# A nanobody against a TonB C-terminal domain-containing protein

A surface built mostly from β-strands sets a binder a mixed chemical problem: it must cover exposed hydrocarbon while leaving nearby charges and backbone groups with partners or water. The site on this target, a bacterial TonB C-terminal domain-containing protein, was of that kind. All structures and effects on binding described here were predicted by a model, so they are plausible estimates rather than measurements.

Target sequence: MFDGRGGLNTLPQKLRQFLLDQPETTEDLHVVSVILKDGRVFEDVAISHCSLVAAVRGHPHVPFDAKDIAELRVTHRRWGFGQQAKPS

Starting nanobody: QVQLQESGGGLVQPGGSLRLSCAASGFTGEIILMYWVRQAPEKGLEWVSTITWSEGDTYYKDSVKGRFTVSRDNAKNTLYLQMNSLKPEDAAQYYCATLIFDGGIHKYRGQGTQVTVSS

Folding the sequences together gives this model.
């Protein structure tokens, strides 16, 4: 059973279509909250080109499979990619 | 105050059925989705089933597909779980949970209702 394309974490078609209708946070990027099918929530997720889950603030690797996403909420809450998350 | 009030648990024989309900009240904002999780003594908390609130998309743990049906009534803010063909492995405390958007994403979980399956 596929869980993506051999190490790429790309959104299902429905979620890609949803993002195409949303204003980008910056060039080719949306910052979203990700809600998984099992109720887990990840804030400050960067989605590149309406398709690739590129980064999650405070995580060295994306800690979920994009196929498990139930909903997105676009937040536009930018942070510095490649920098450590600052605690609040 | 946000409240999740579960009901419908009980004792049933293997192969029997139960229908769980969960009414959400006291919230502001928008329900994103509601879901069922369960906890048995020898396992940790286990996700069972989810329904998205606006579109009604449903998702199931593999072991309950075909036996359990999640549904909702948006007008009553009520989540349901129809459980058929119950097995001893389904015995657990079942919790209703919700994600609500109100300036941010807020998670709530109820007190649970006990499902016991015995021969």
């Amino acid at each position: 059973m596929f869980d993506g394309r051999g190490g790429l974490n790309t959104l299902p078609q429905k979620l890609r279509q949803f993002l195409l209708d949303q204003p980008e946070t910056t060039e080719d990027l949306h910052v979203v909250s990700v809600i998984l099918k099992d109720g887990r929530v990840f804030e400050d997720v960067a989605i590149s080109h309406c398709s690739l889950v590129a980064a999650v603030r405070g995580h060295p690797h994306v800690p979920f499979d994009a196929k498990d996403i139930a909903e997105l909420r676009v937040t536009h809450r930018r942070w510095g990619f490649g920098q450590q998350a600052k605690p609040s | 105050q946000v409240q999740l009030q579960e009901s419908g648990g009980g004792l049933v024989q293997p192969g029997g059925s139960l229908r769980l309900s969960c009414a959400a009240s006291g919230f502001t904002g928008e329900i994103i989705l509601m879901y069922w999780v369960r906890q048995a003594p020898e396992k940790g908390l286990e996700w069972v089933s989810t329904i998205t609130w606006s579109e009604g998309d449903t998702y199931y743990k593999d072991s309950v597909k075909g036996r359990f049906t999640v549904s909702r009534d948006n007008a009553k803010n009520t989540l349901y779980l129809q459980m058929n063909s119950l097995k001893p492995e389904d015995a657990a405390q079942y919790y209703c949970a919700t994600l609500i958007f109100d300036g941010g994403i807020h998670k709530y979980r109820g007190q649970g209702t006990q499902v016991t399956v015995s021969s």

Numbering runs sequentially along each chain and follows no antibody scheme. Target residues are always labelled as such, and all others belong to the nanobody. Each mutant was made from the working design, the best so far, and compared with it.

## Around the target's I35–V41 stretch

The first mutant combined Y35P in CDR1 with Y59A in CDR2. Y35 had rested against target G39, and Y59 against target K37. It was predicted to bind far worse and could not be placed reliably on the target. Proline may have distorted the backbone, and alanine offered little surface for packing, but their effects could not be separated.

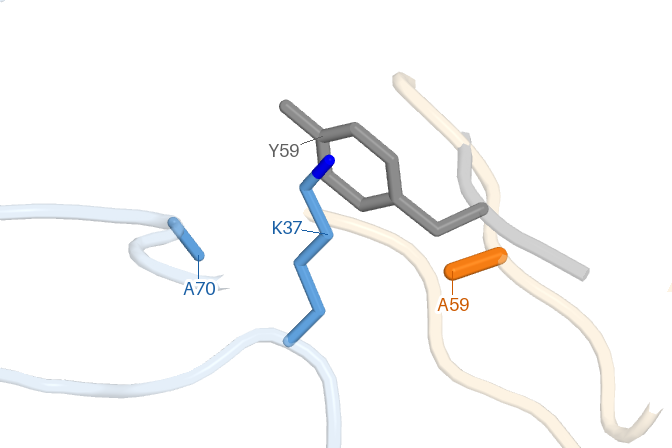
Y59A is shown near target K37 and A70, with the old side chain gray, the new one orange and target residues blue. Only one of the repeated predictions is pictured each time, with dashes for its possible hydrogen bonds; the description keeps to bonds found in a majority of the models.

L33V shortened a CDR1 residue that touched target I35, while K107W replaced a CDR3 lysine hydrogen-bonded to the backbone of target G39. The pair ranked far lower. No dependable complex emerged, so lost reach at 33 and added bulk at 107 remained only possible causes.

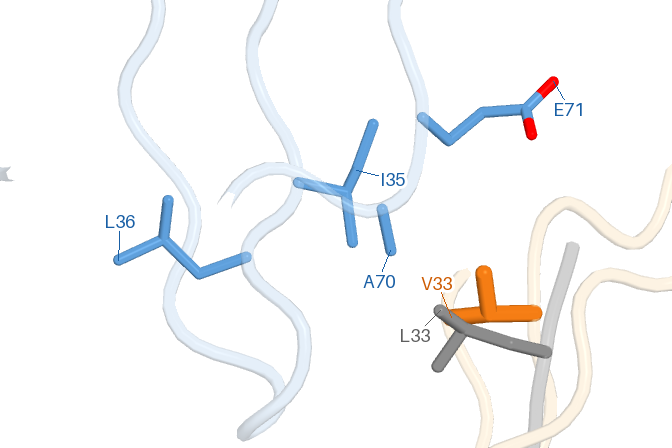
L33V is shown with target I35, L36, A70 and E71.

Y59Q replaced the ring lying against target K37, and I105V trimmed a CDR3 side chain touching target I35 and V41. The predicted loss was large, and the binding geometry was again uncertain.

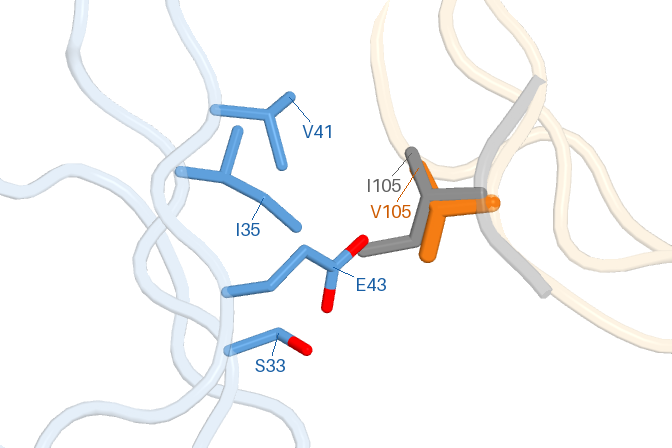
I105V is overlaid on the earlier design's pose, beside target S33, I35, V41 and E43.

I105V was then made alone, shortening the same contact with target I35 and V41. This mutant ranked higher and became the working design. V105 retained only target V41. Elsewhere, E55 settled against target K14 and F101 against target R73, while framework W47 lost its hydrogen bond to the backbone of target K37. The smaller side chain may have let the loops seat differently. The comparison also implicated Y59Q in the preceding loss.

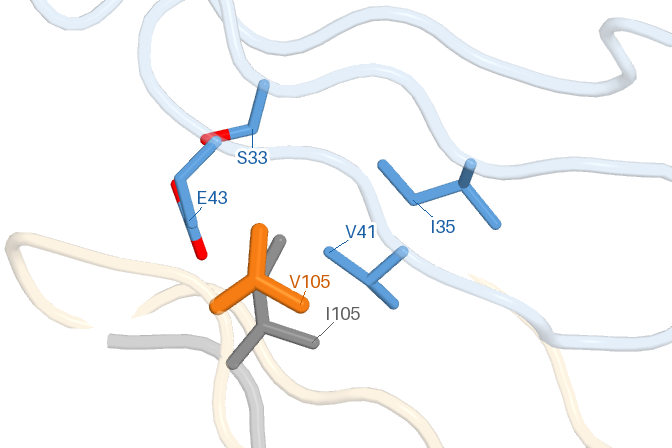
I105V is shown among target S33, I35, V41 and E43.

Within CDR3, L99I altered a residue covering target I35, G39 and V41, and V105Q altered the valine touching target V41. Together they were computed to be highly unfavorable, with no trustworthy placement. A longer, polar glutamine plausibly suited this hydrophobic patch poorly, though the pair alone could not establish that.

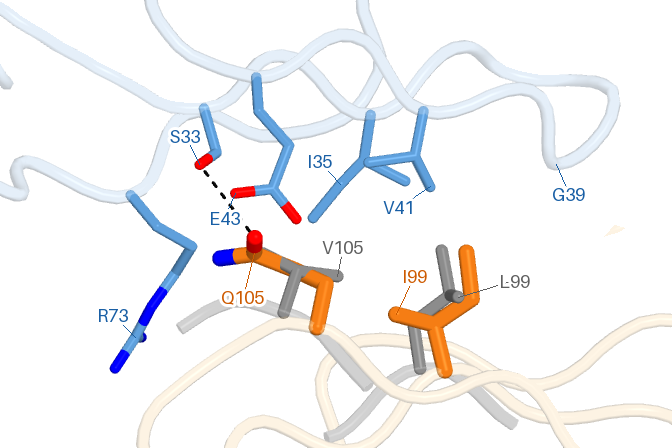
V105Q and L99I are shown with target S33, I35, G39, V41, E43 and R73.

## Target K14 and the CDR3 loop

L99I was next paired with E55D in CDR2. The leucine had spanned target I35, G39 and V41, and the glutamate had lain against target K14. Predicted binding was essentially unchanged, and neither change was kept. D55 formed a salt bridge with target K14, I99 lost target V41, and K107 gained a hydrogen bond to the backbone of target G39. Since I99 was tolerated here, V105Q became the likelier cause of the previous loss.

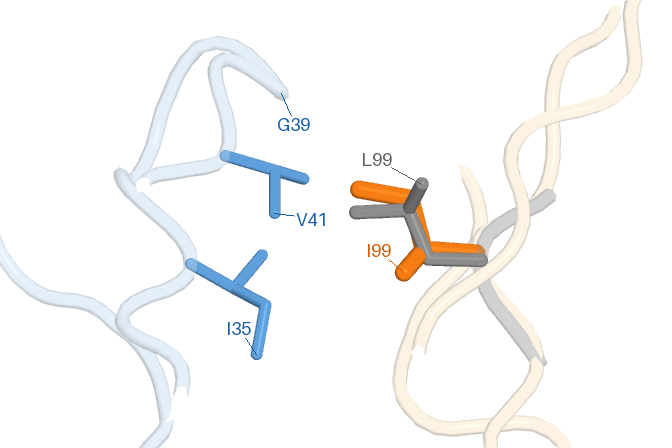
L99I is shown against target I35, G39 and V41.

Another mutant joined E55D, again at the contact with target K14, to H106K, at a CDR3 position with no persistent target partner. It was predicted to bind better, and both changes were carried forward. D55 both touched target K14 and formed a salt bridge with it, and W47 recovered its hydrogen bond to the backbone of target K37. The shorter acid may have positioned its charge well. However, E55D had brought no net gain alongside L99I, and K106 found no lasting partner, so the contacts did not fully explain the improvement.

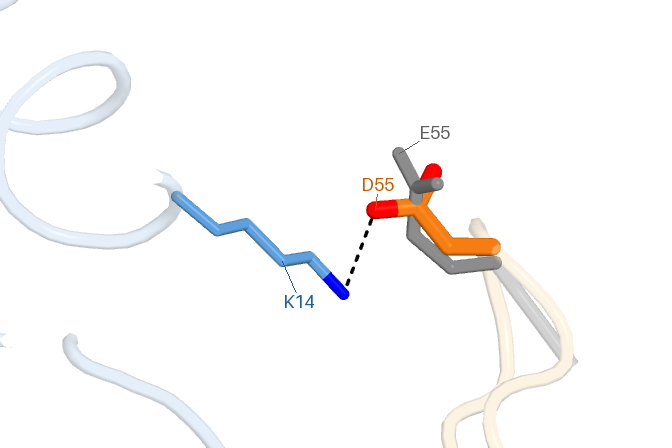
E55D is shown beside target K14.

## CDR1 and the surface around target R73

L33F put a ring where leucine had met target I35, and F101Y added a hydroxyl to the CDR3 ring lying against target R73 and T75. This mutant ranked far lower and had no well-defined binding mode. Either enlargement could have crowded the interface.

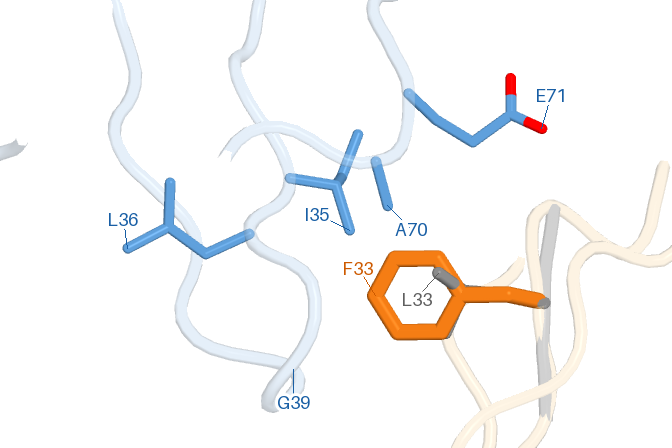
L33F is superimposed on the earlier design's pose, with target I35, L36, G39, A70 and E71.

E30G removed the CDR1 carboxylate that formed a salt bridge with target R73. This single change was predicted to weaken binding greatly. G30 made no sustained target contact. Loss of the charge pair was the simplest explanation, although glycine may also have loosened the loop.

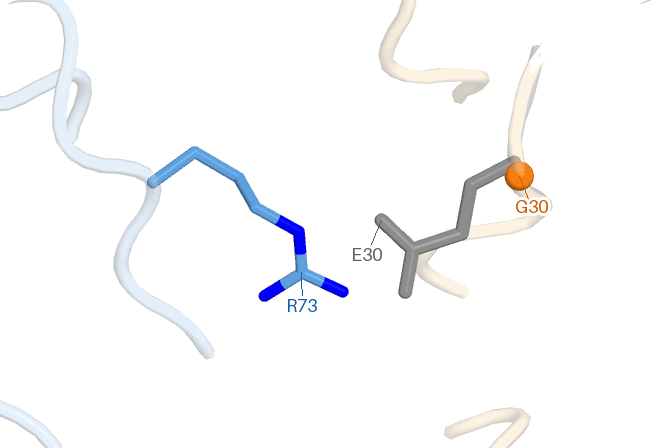
E30G is shown with target R73.

## The target's K37 loop and adjoining strands

T50I replaced a CDR2 threonine hydrogen-bonded to the backbone of target K37, while V105I restored the original residue at the contact with target V41. The result was a large predicted loss, without a reliable arrangement of the partners. Isoleucine lacks threonine's hydroxyl, so it may have left a target backbone group unpaired.

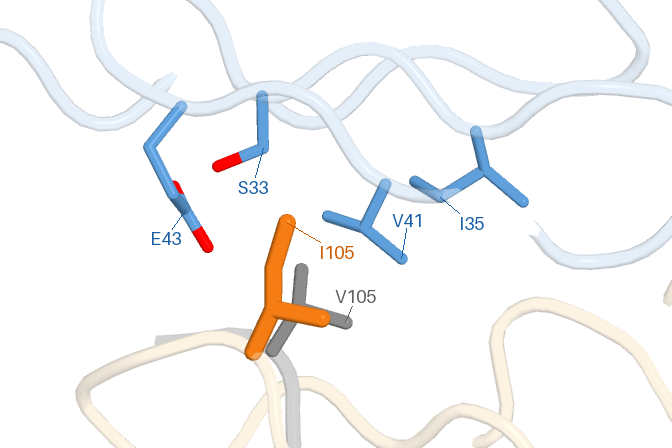
V105I is laid onto the earlier design's pose near target S33, I35, V41 and E43.

V105I was also combined with G103D. The valine had touched target V41, and the glycine had only grazed target R77. The mutant was predicted to bind worse. D103 had no stable partner, whereas I105 reached target S33, I35 and V41, so broader contact did not guarantee a higher rank. The result fitted the earlier preference for valine, though G103D may have contributed. This milder loss also suggested that T50I had done harm in the preceding mutant.

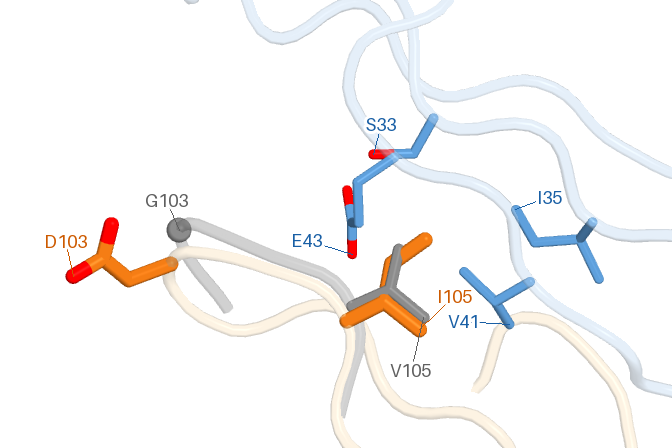
V105I and G103D are shown with target S33, I35, V41 and E43.

In CDR2, T52Y enlarged a residue touching target E71, and Y59L replaced the ring against target K37. The combination was computed to be strongly unfavorable, and its position on the target was unresolved. Crowding at 52 and loss of the aromatic face at 59 were both plausible causes.

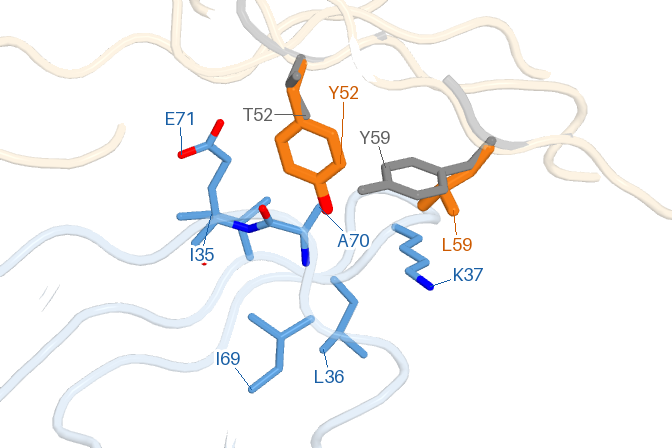
T52Y and Y59L are overlaid on the earlier design's pose, with target I35, L36, K37, I69, A70 and E71.

Y35F removed the hydroxyl from the ring against target G39, and L99T shrank the side chain covering target I35, G39 and V41. These changes gave a predicted gain and entered the working design. F35 stayed against target G39, T99 only brushed the leucine's former partners, and V105 gained contact with target S33 and I35. Less bulk may have let CDR3 settle closer, but neither change could be credited alone.

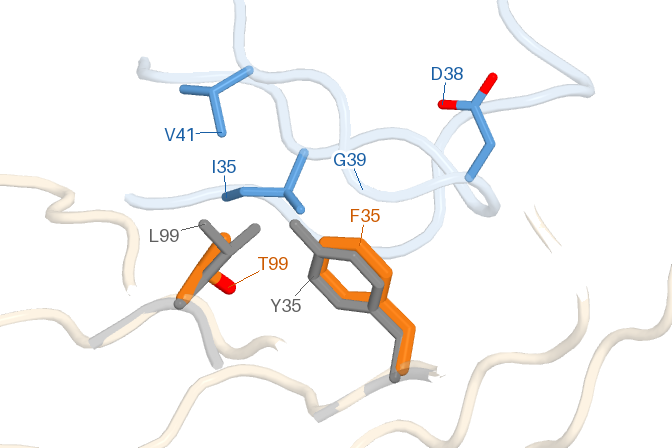
L99T and Y35F are shown near target I35, D38, G39 and V41.

## The charged side chains of target K14, E71 and K37

D57I replaced a CDR2 aspartate that formed a salt bridge with target K14. The mutant ranked lower. I57 made only glancing contact with that lysine, and D55 now sat near the like charge of target E71. Lost attraction and new repulsion probably both mattered.

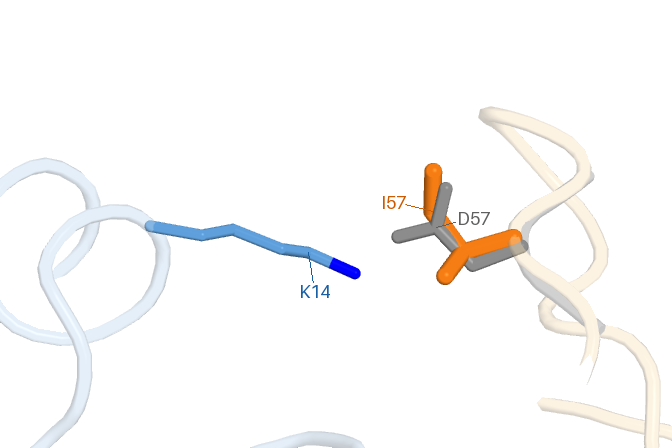
D57I is shown next to target K14.

I32R introduced a positive charge where a CDR1 isoleucine had nestled against target I35, E71 and R73. It was predicted to bind far worse. R32 formed a salt bridge with target E71 but gave up target I35 and R73. E30 also lost its salt bridge to target R73, and V105 lost target S33. New contacts from L33 to target A70, and from T99 and F101 to target I35, did not compensate. The added charge pair apparently cost more in surrounding interactions than it returned.

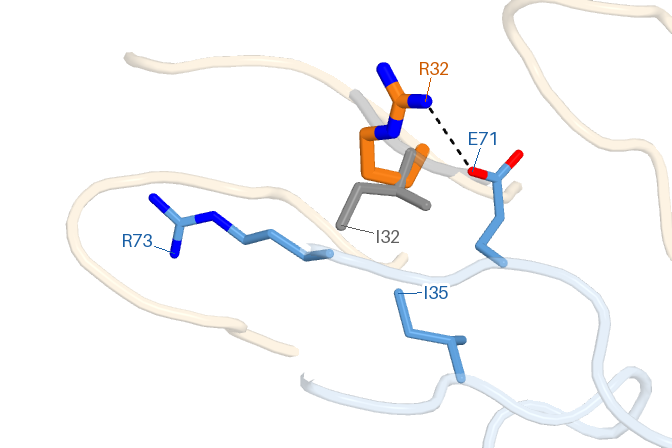
I32R is shown among target I35, E71 and R73.

Y59R exchanged the tyrosine against target K37 for arginine. The predicted loss was large, and no credible placement remained. Repulsion from the lysine may have contributed, but mutants carrying alanine, glutamine or leucine here had also fallen sharply. Loss of the ring was the explanation that fitted them all.

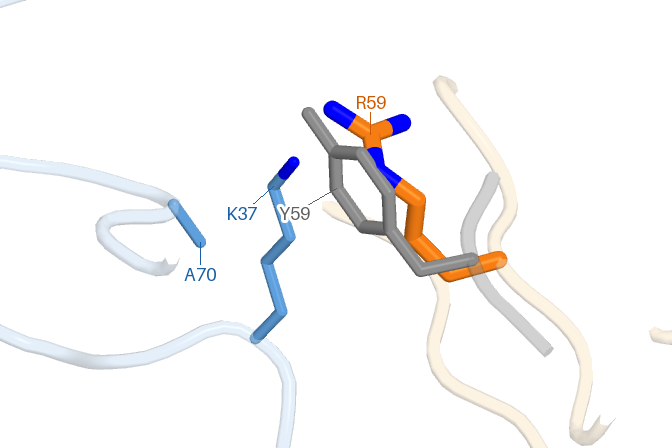
Y59R is shown with target K37 and A70.

## The whole interface

The best design carried Y35F, E55D, L99T, I105V and H106K. It ranked far higher than the starting nanobody, and its interface was predicted with confidence.

Final sequence: QVQLQESGGGLVQPGGSLRLSCAASGFTGEIILMFWVRQAPEKGLEWVSTITWSDGDTYYKDSVKGRFTVSRDNAKNTLYLQMNSLKPEDAAQYYCATTIFDGGVKKYRGQGTQVTVSS

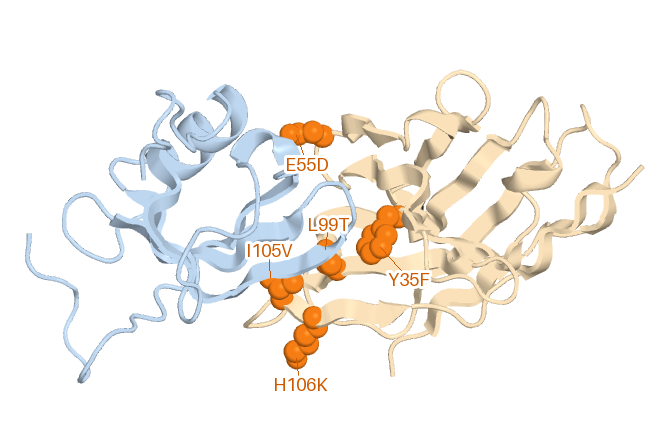
The final complex is shown with the target pale blue, the binder pale orange and side chains that differ from the start as orange spheres.

The predictions favored compact hydrophobic side chains over the target's strands: I32 and L33 against target I35, and V105 across target S33, I35 and V41, with K107 also touching target V41. F35 against target G39 was favored in combination with the small T99. At the target's K37 loop, the preferred arrangement had Y59 along the lysine, with W47 and T50 hydrogen-bonded to its backbone.

Around this core, the predictions favored acids facing the target's bases: D55 and D57 at target K14, and E30 at target R73, which F101 also contacted. They argued most directly against removing the acid at 30 or 57 and against arginine at 32 or 59. Less certainly, because those changes came in pairs, they also disfavored proline at 35, isoleucine at 50, glutamine at 105, resizing L33, and bulkier aromatic residues at 52, 101 or 107.